Substitutions in a minibinder against a Bacillus DUF3775 domain-containing protein

The target was a DUF3775 domain-containing protein from Bacillus, or possibly one domain of it.

Target sequence: MLGEMNVILKGVIKLARDRRLFYEQLDKGDSGSSPQDIIDFSKSPEGQELAKKEELLENYLKELDFDTVKNIQTIMYLGRDKDYNKEDTPEEIYRKEREYFDSQGWNSQDIEINKIVEKAPLDKYLEDGLEILKITTLK

Starting minibinder: SELAELISEARKKLRRVAREAHRKGVLSENMIRELIAQMVKNGELTDLAKYLEKKGGVEAVIEALDVKEIYDHFR

The structures and binding effects described here are a model's computed estimates, and none was measured.

Round 1. With R16D and L35R, the starting design was expected to become a far weaker binder, and both substitutions were dropped. R16, in binder helix 1, had hydrogen-bonded to the backbone of target S42 and rested against A51. L35, in helix 2, had covered the target's nonpolar P35, I38 and I39. The variant could not be placed reliably on the target. A short acid near target E54 and a charge on the nonpolar patch were both plausible causes.

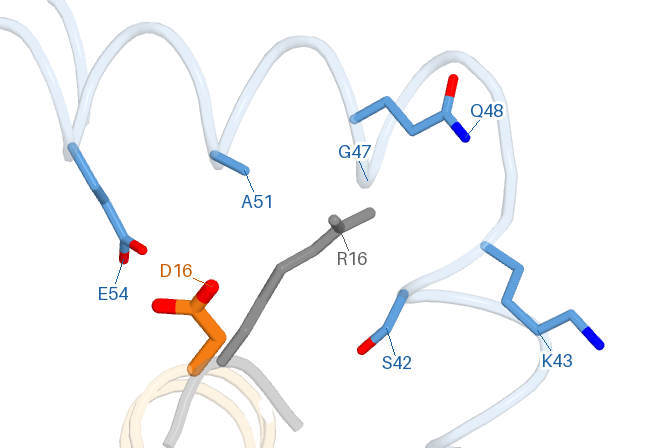
R16D laid onto the earlier pose near target S42, A51 and E54, with the old side chain gray, the new one orange and target residues blue. Each close-up shows one of several predicted models, with close polar atoms joined by dashes; the text follows the consensus of the predictions, so the two can differ.

Round 2. L35Y was expected to enhance affinity and gave the best design so far. Leucine had touched target P35, I38 and I39, whereas tyrosine touched only P35, and binder V26, M31 and Q38 also lost contacts. Aromatic rings often stack well on proline, which may have helped, but the contacts did not readily explain the gain.

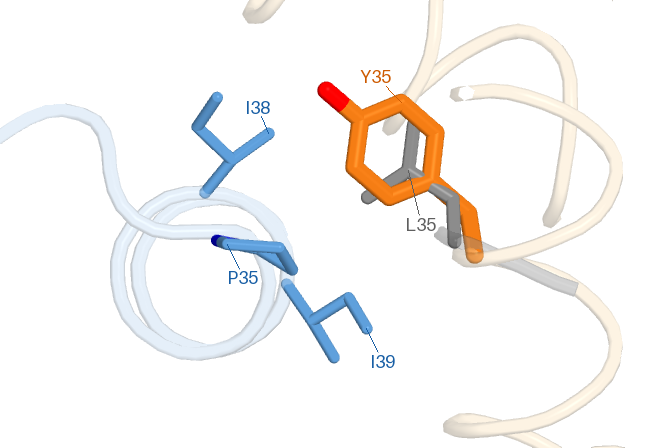
L35Y beside target P35, I38 and I39.

Round 3. Predicted binding was stronger with H73W, which was carried forward. In binder helix 5, histidine had lain against target I111 and K115. Tryptophan lay against N114 and E118 instead and kept the backbone hydrogen bond to target K119. Binder R15 gained a hydrogen bond to target N114 and replaced binder R19 in a salt bridge with target E58. The larger ring may have seated this part of the interface better.

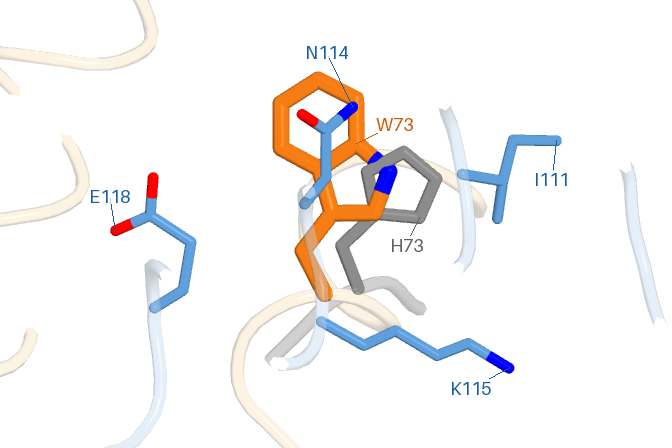
H73W among target I111, N114, K115 and E118.

Round 4. E20P was expected to reduce affinity sharply and was discarded. From helix 1, binder E20 had hydrogen-bonded to target Y23 and nestled against Y23, I38 and F41. No dependable bound arrangement emerged for the variant. Proline removed the carboxylate and, lacking a backbone amide hydrogen, probably disturbed the helix too.

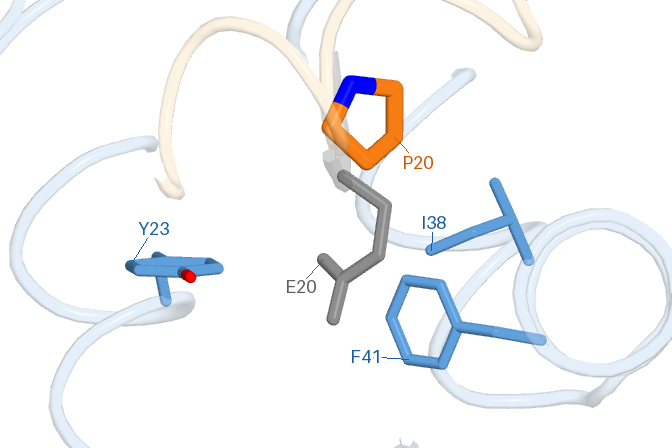
E20P with target Y23, I38 and F41.

Round 5. W73R left predicted binding about the same, so tryptophan stayed. Arginine gave up the contact with target E118, but still touched N114, added a hydrogen bond to it and kept the backbone bond to K119. Binder R15 lost its salt bridge to target E58 and its hydrogen bond to N114. Reaching target N114, as both side chains did, may have mattered more than having a ring.

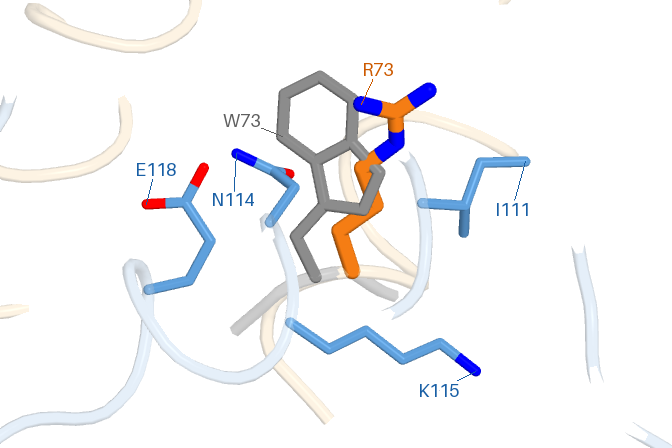
W73R near target I111, N114, K115 and E118.

Round 6. A21V was expected to make little difference to affinity and was not kept. The helix 1 alanine had touched target I38, while valine found no consistent partner. Binder V17 gained contacts with target P35 and I38, but others disappeared, including that between binder E20 and target F41. These changes may have offset one another.

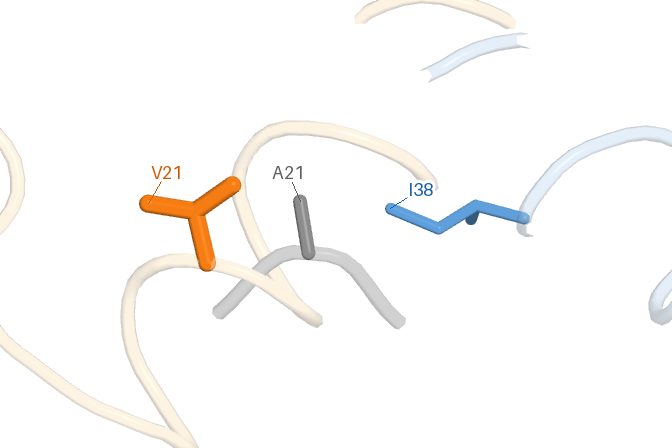
A21V and target I38.

Round 7. The variant with V17A and F74Y was expected to be a much weaker binder and was set aside. In helix 1, V17 had leaned on target I39, whereas alanine only grazed I38. In helix 5, tyrosine preserved phenylalanine's contact with target E118 and added a hydrogen bond to it. Binder A21 also lost target I38, and binder R15 no longer lay against N114. Thinner nonpolar packing was a plausible cause, although neither substitution was tested alone.

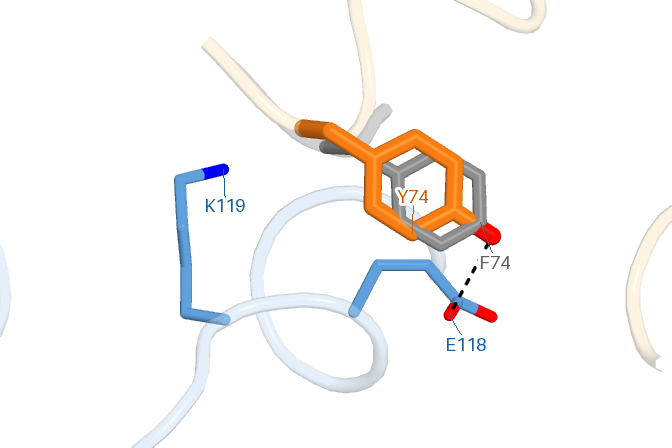
F74Y beside target E118 and K119.

Round 8. V17T weakened predicted binding, and valine was retained. Threonine, similar in shape, still touched target I39 and added a hydrogen bond to target S42. That bond may not have repaid the cost of taking a hydroxyl out of water and placing it beside a nonpolar side chain.

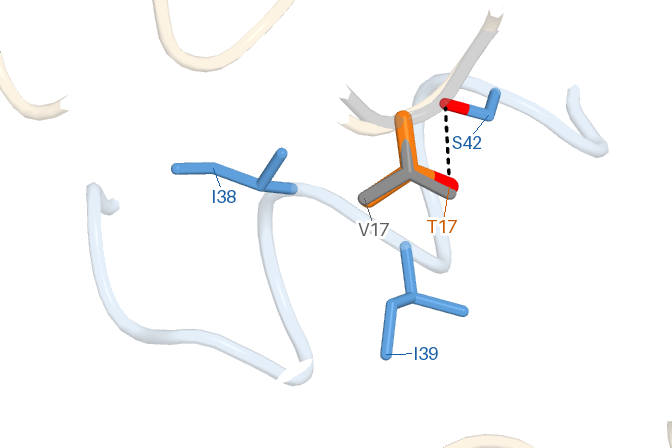
V17T with target I38, I39 and S42.

Round 9. Together, A21Y and M39W were expected to reduce affinity greatly, and neither was kept. Binder position 21 exchanged its contact with target I38 for one with P35. In helix 2, binder M39 had rested on target I39, but tryptophan made no lasting contact. Binder R23 also came near the like-charged target R19. The bulky rings may have upset the fit, though their separate effects were unknown.

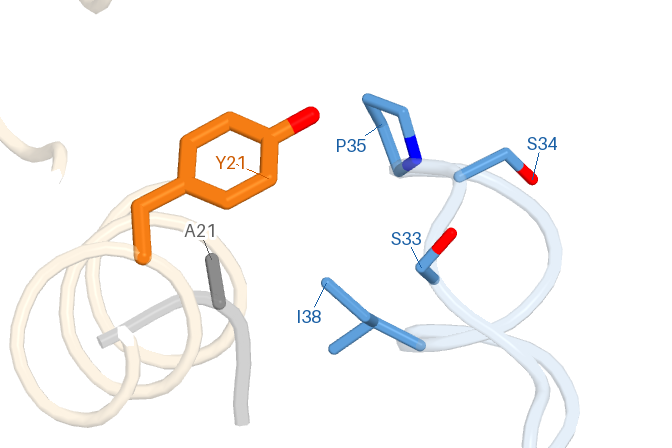
A21Y near target S33, S34, P35 and I38.

Round 10. Predicted binding was far weaker with E20D, so glutamate stayed. Aspartate still touched target F41 and hydrogen-bonded to S42, but it lost I38 and all contact with Y23. Binder R15 and K24 lost contacts as well. Because the charge was unchanged, the result suggested that glutamate's extra carbon provided necessary reach.

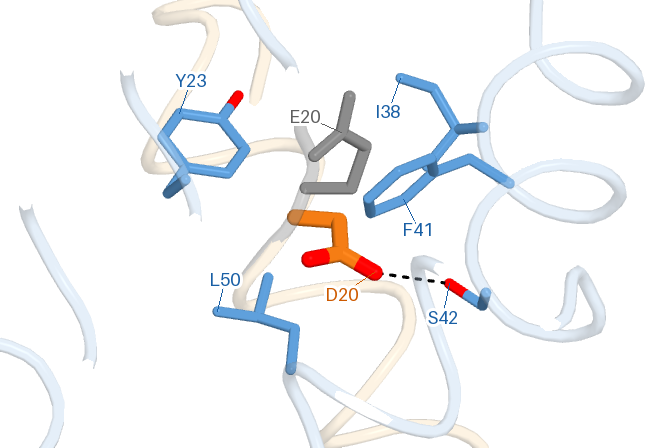
E20D among target Y23, I38, F41, S42 and L50.

Round 11. E20V combined with M39I was expected to give a weaker binder and was dropped. Valine lay against target I38, F41 and S42 but could not replace glutamate's hydrogen bond to Y23. The binder's new isoleucine touched target I39, as methionine had. Losing target Y23 again seemed a likely cause, though M39I could have contributed.

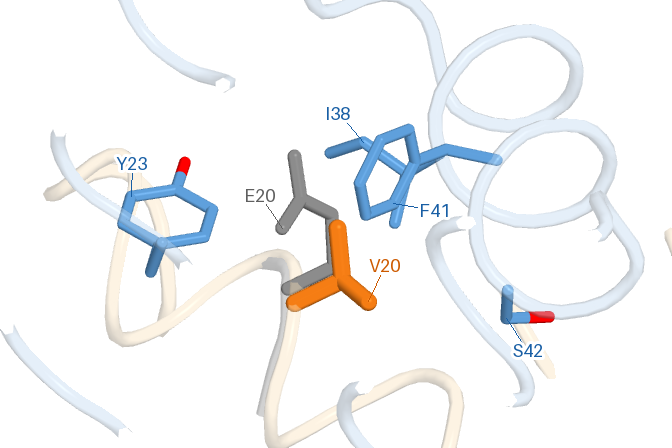
E20V beside target Y23, I38, F41 and S42.

Round 12. E20P with W73Q made predicted binding far weaker, leaving the best design so far unchanged. The variant's position was too uncertain to show what became of the contacts around target Y23 and N114. E20P alone had behaved similarly in round 4, so little could be learned about glutamine.

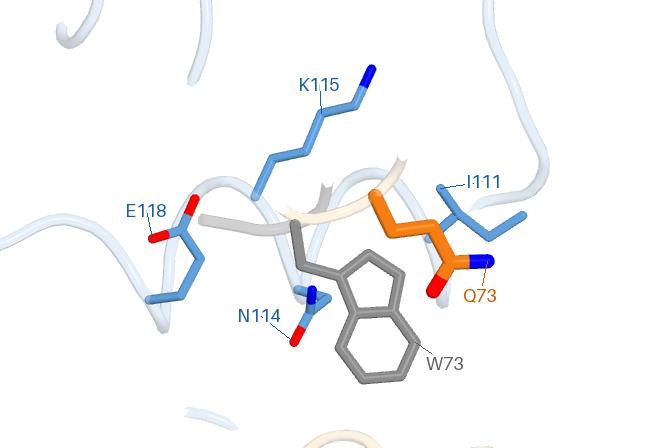
W73Q with target I111, N114, K115 and E118.

Round 13. R19Y was expected to leave affinity roughly unchanged and was not adopted. The helix 1 arginine had formed salt bridges with target E54 and E118. With tyrosine the binder shifted, and the new side chain met the target's R19, Y23, L50 and A120, hydrogen-bonding to that arginine and to the backbone of target V117. Binder E5, S8 and K12 gained contacts, while binder E20 no longer rested on target Y23. One set of interactions had apparently been traded for a comparable one.

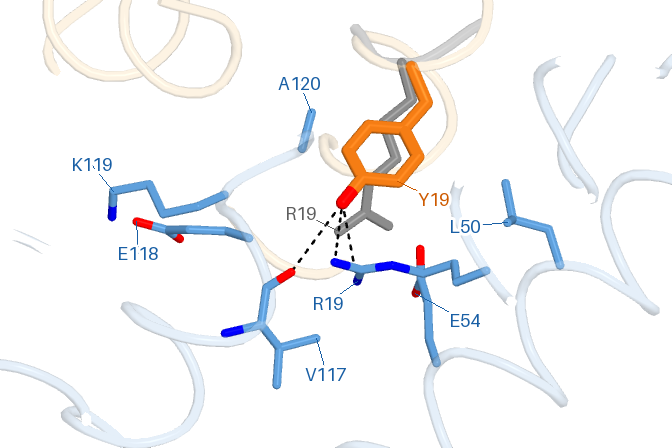
R19Y, with the old binder laid onto the new pose, near target R19, L50, E54, V117, E118 and A120.

Round 14. The Q38F variant was expected to be a weaker binder and was discarded. In helix 2, glutamine had hydrogen-bonded to target Q36 and touched I39. Phenylalanine spread over target P35, Q36 and I39 without that bond. The wider coverage seemingly did not compensate for depriving the target's amide of a polar partner.

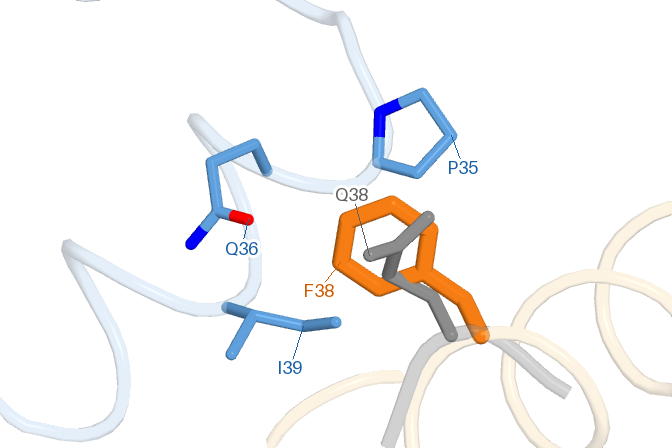
Q38F beside target P35, Q36 and I39.

Round 15. H22Q and I36V together were expected to enhance affinity, and both were carried forward. In helix 1, histidine had only brushed target E118 and A120, whereas glutamine hydrogen-bonded to the E118 backbone. Binder position 36, in helix 2, had no consistent target contact before or after. Binder R19 lost its salt bridge to target E54, and binder K24 lost contact with S33 and I38. The flexible amide's new bond may have outweighed these losses, but an indirect effect of I36V could not be excluded.

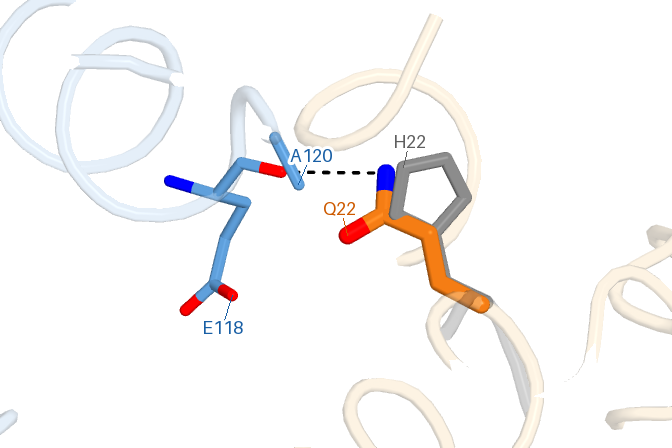
H22Q near target E118 and A120.

Round 16. With E34Q, predicted binding was about the same, and glutamate remained. Both side chains only skimmed target P35 from helix 2, while binder W73 gained a contact with target K115 in the variant. The charge at this peripheral position appeared to matter little.

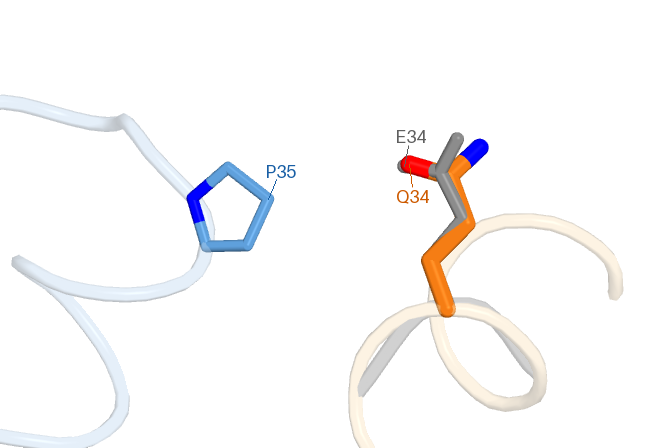
E34Q and target P35.

The best design overall came from round 15 and carried H22Q, L35Y, I36V and H73W. It was expected to be a far stronger binder than the starting design, and its interface was modelled with confidence.

Final sequence: SELAELISEARKKLRRVAREAQRKGVLSENMIREYVAQMVKNGELTDLAKYLEKKGGVEAVIEALDVKEIYDWFR

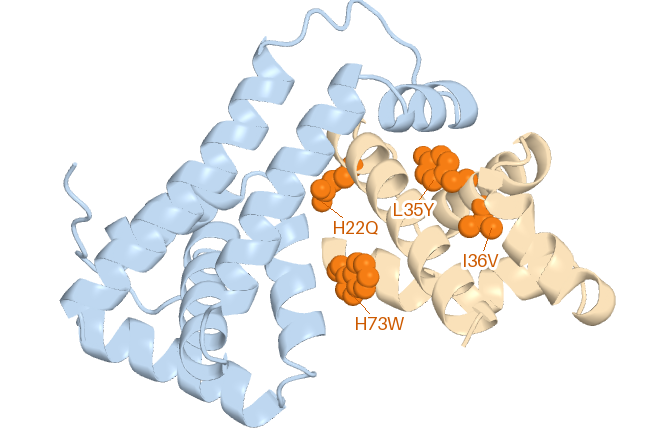
The whole final complex, with the target pale blue, the binder pale orange and the side chains that differ from the start as orange spheres.

The predictions favored a binder that covered the target's nonpolar P35, I38 and I39 and placed polar groups precisely around them. In helix 1, this meant nonpolar valine at 17, alanine or valine at 21, and a glutamate at 20 long enough to reach target Y23. Binder R15, R19 and R23 paired with the acidic patch of target E54, E58 and E118, although tyrosine at 19 did about as well in a shifted pose. Glutamine at 22 reached the target backbone and was favored in combination with valine at 36.

In helix 2, the predictions favored tyrosine at 35 against target P35 and a hydrogen-bonding glutamine at 38 facing target Q36, with binder M39 resting on target I39. In helix 5, they favored a large side chain at 73 that reached target N114, either tryptophan or arginine. They disfavored proline or a shorter acid at 20, threonine at 17 and phenylalanine at 38, as well as the pairs R16D with L35R, V17A with F74Y, A21Y with M39W, and E20V with M39I. An added hydrogen bond or a broader contact did not by itself ensure stronger predicted binding.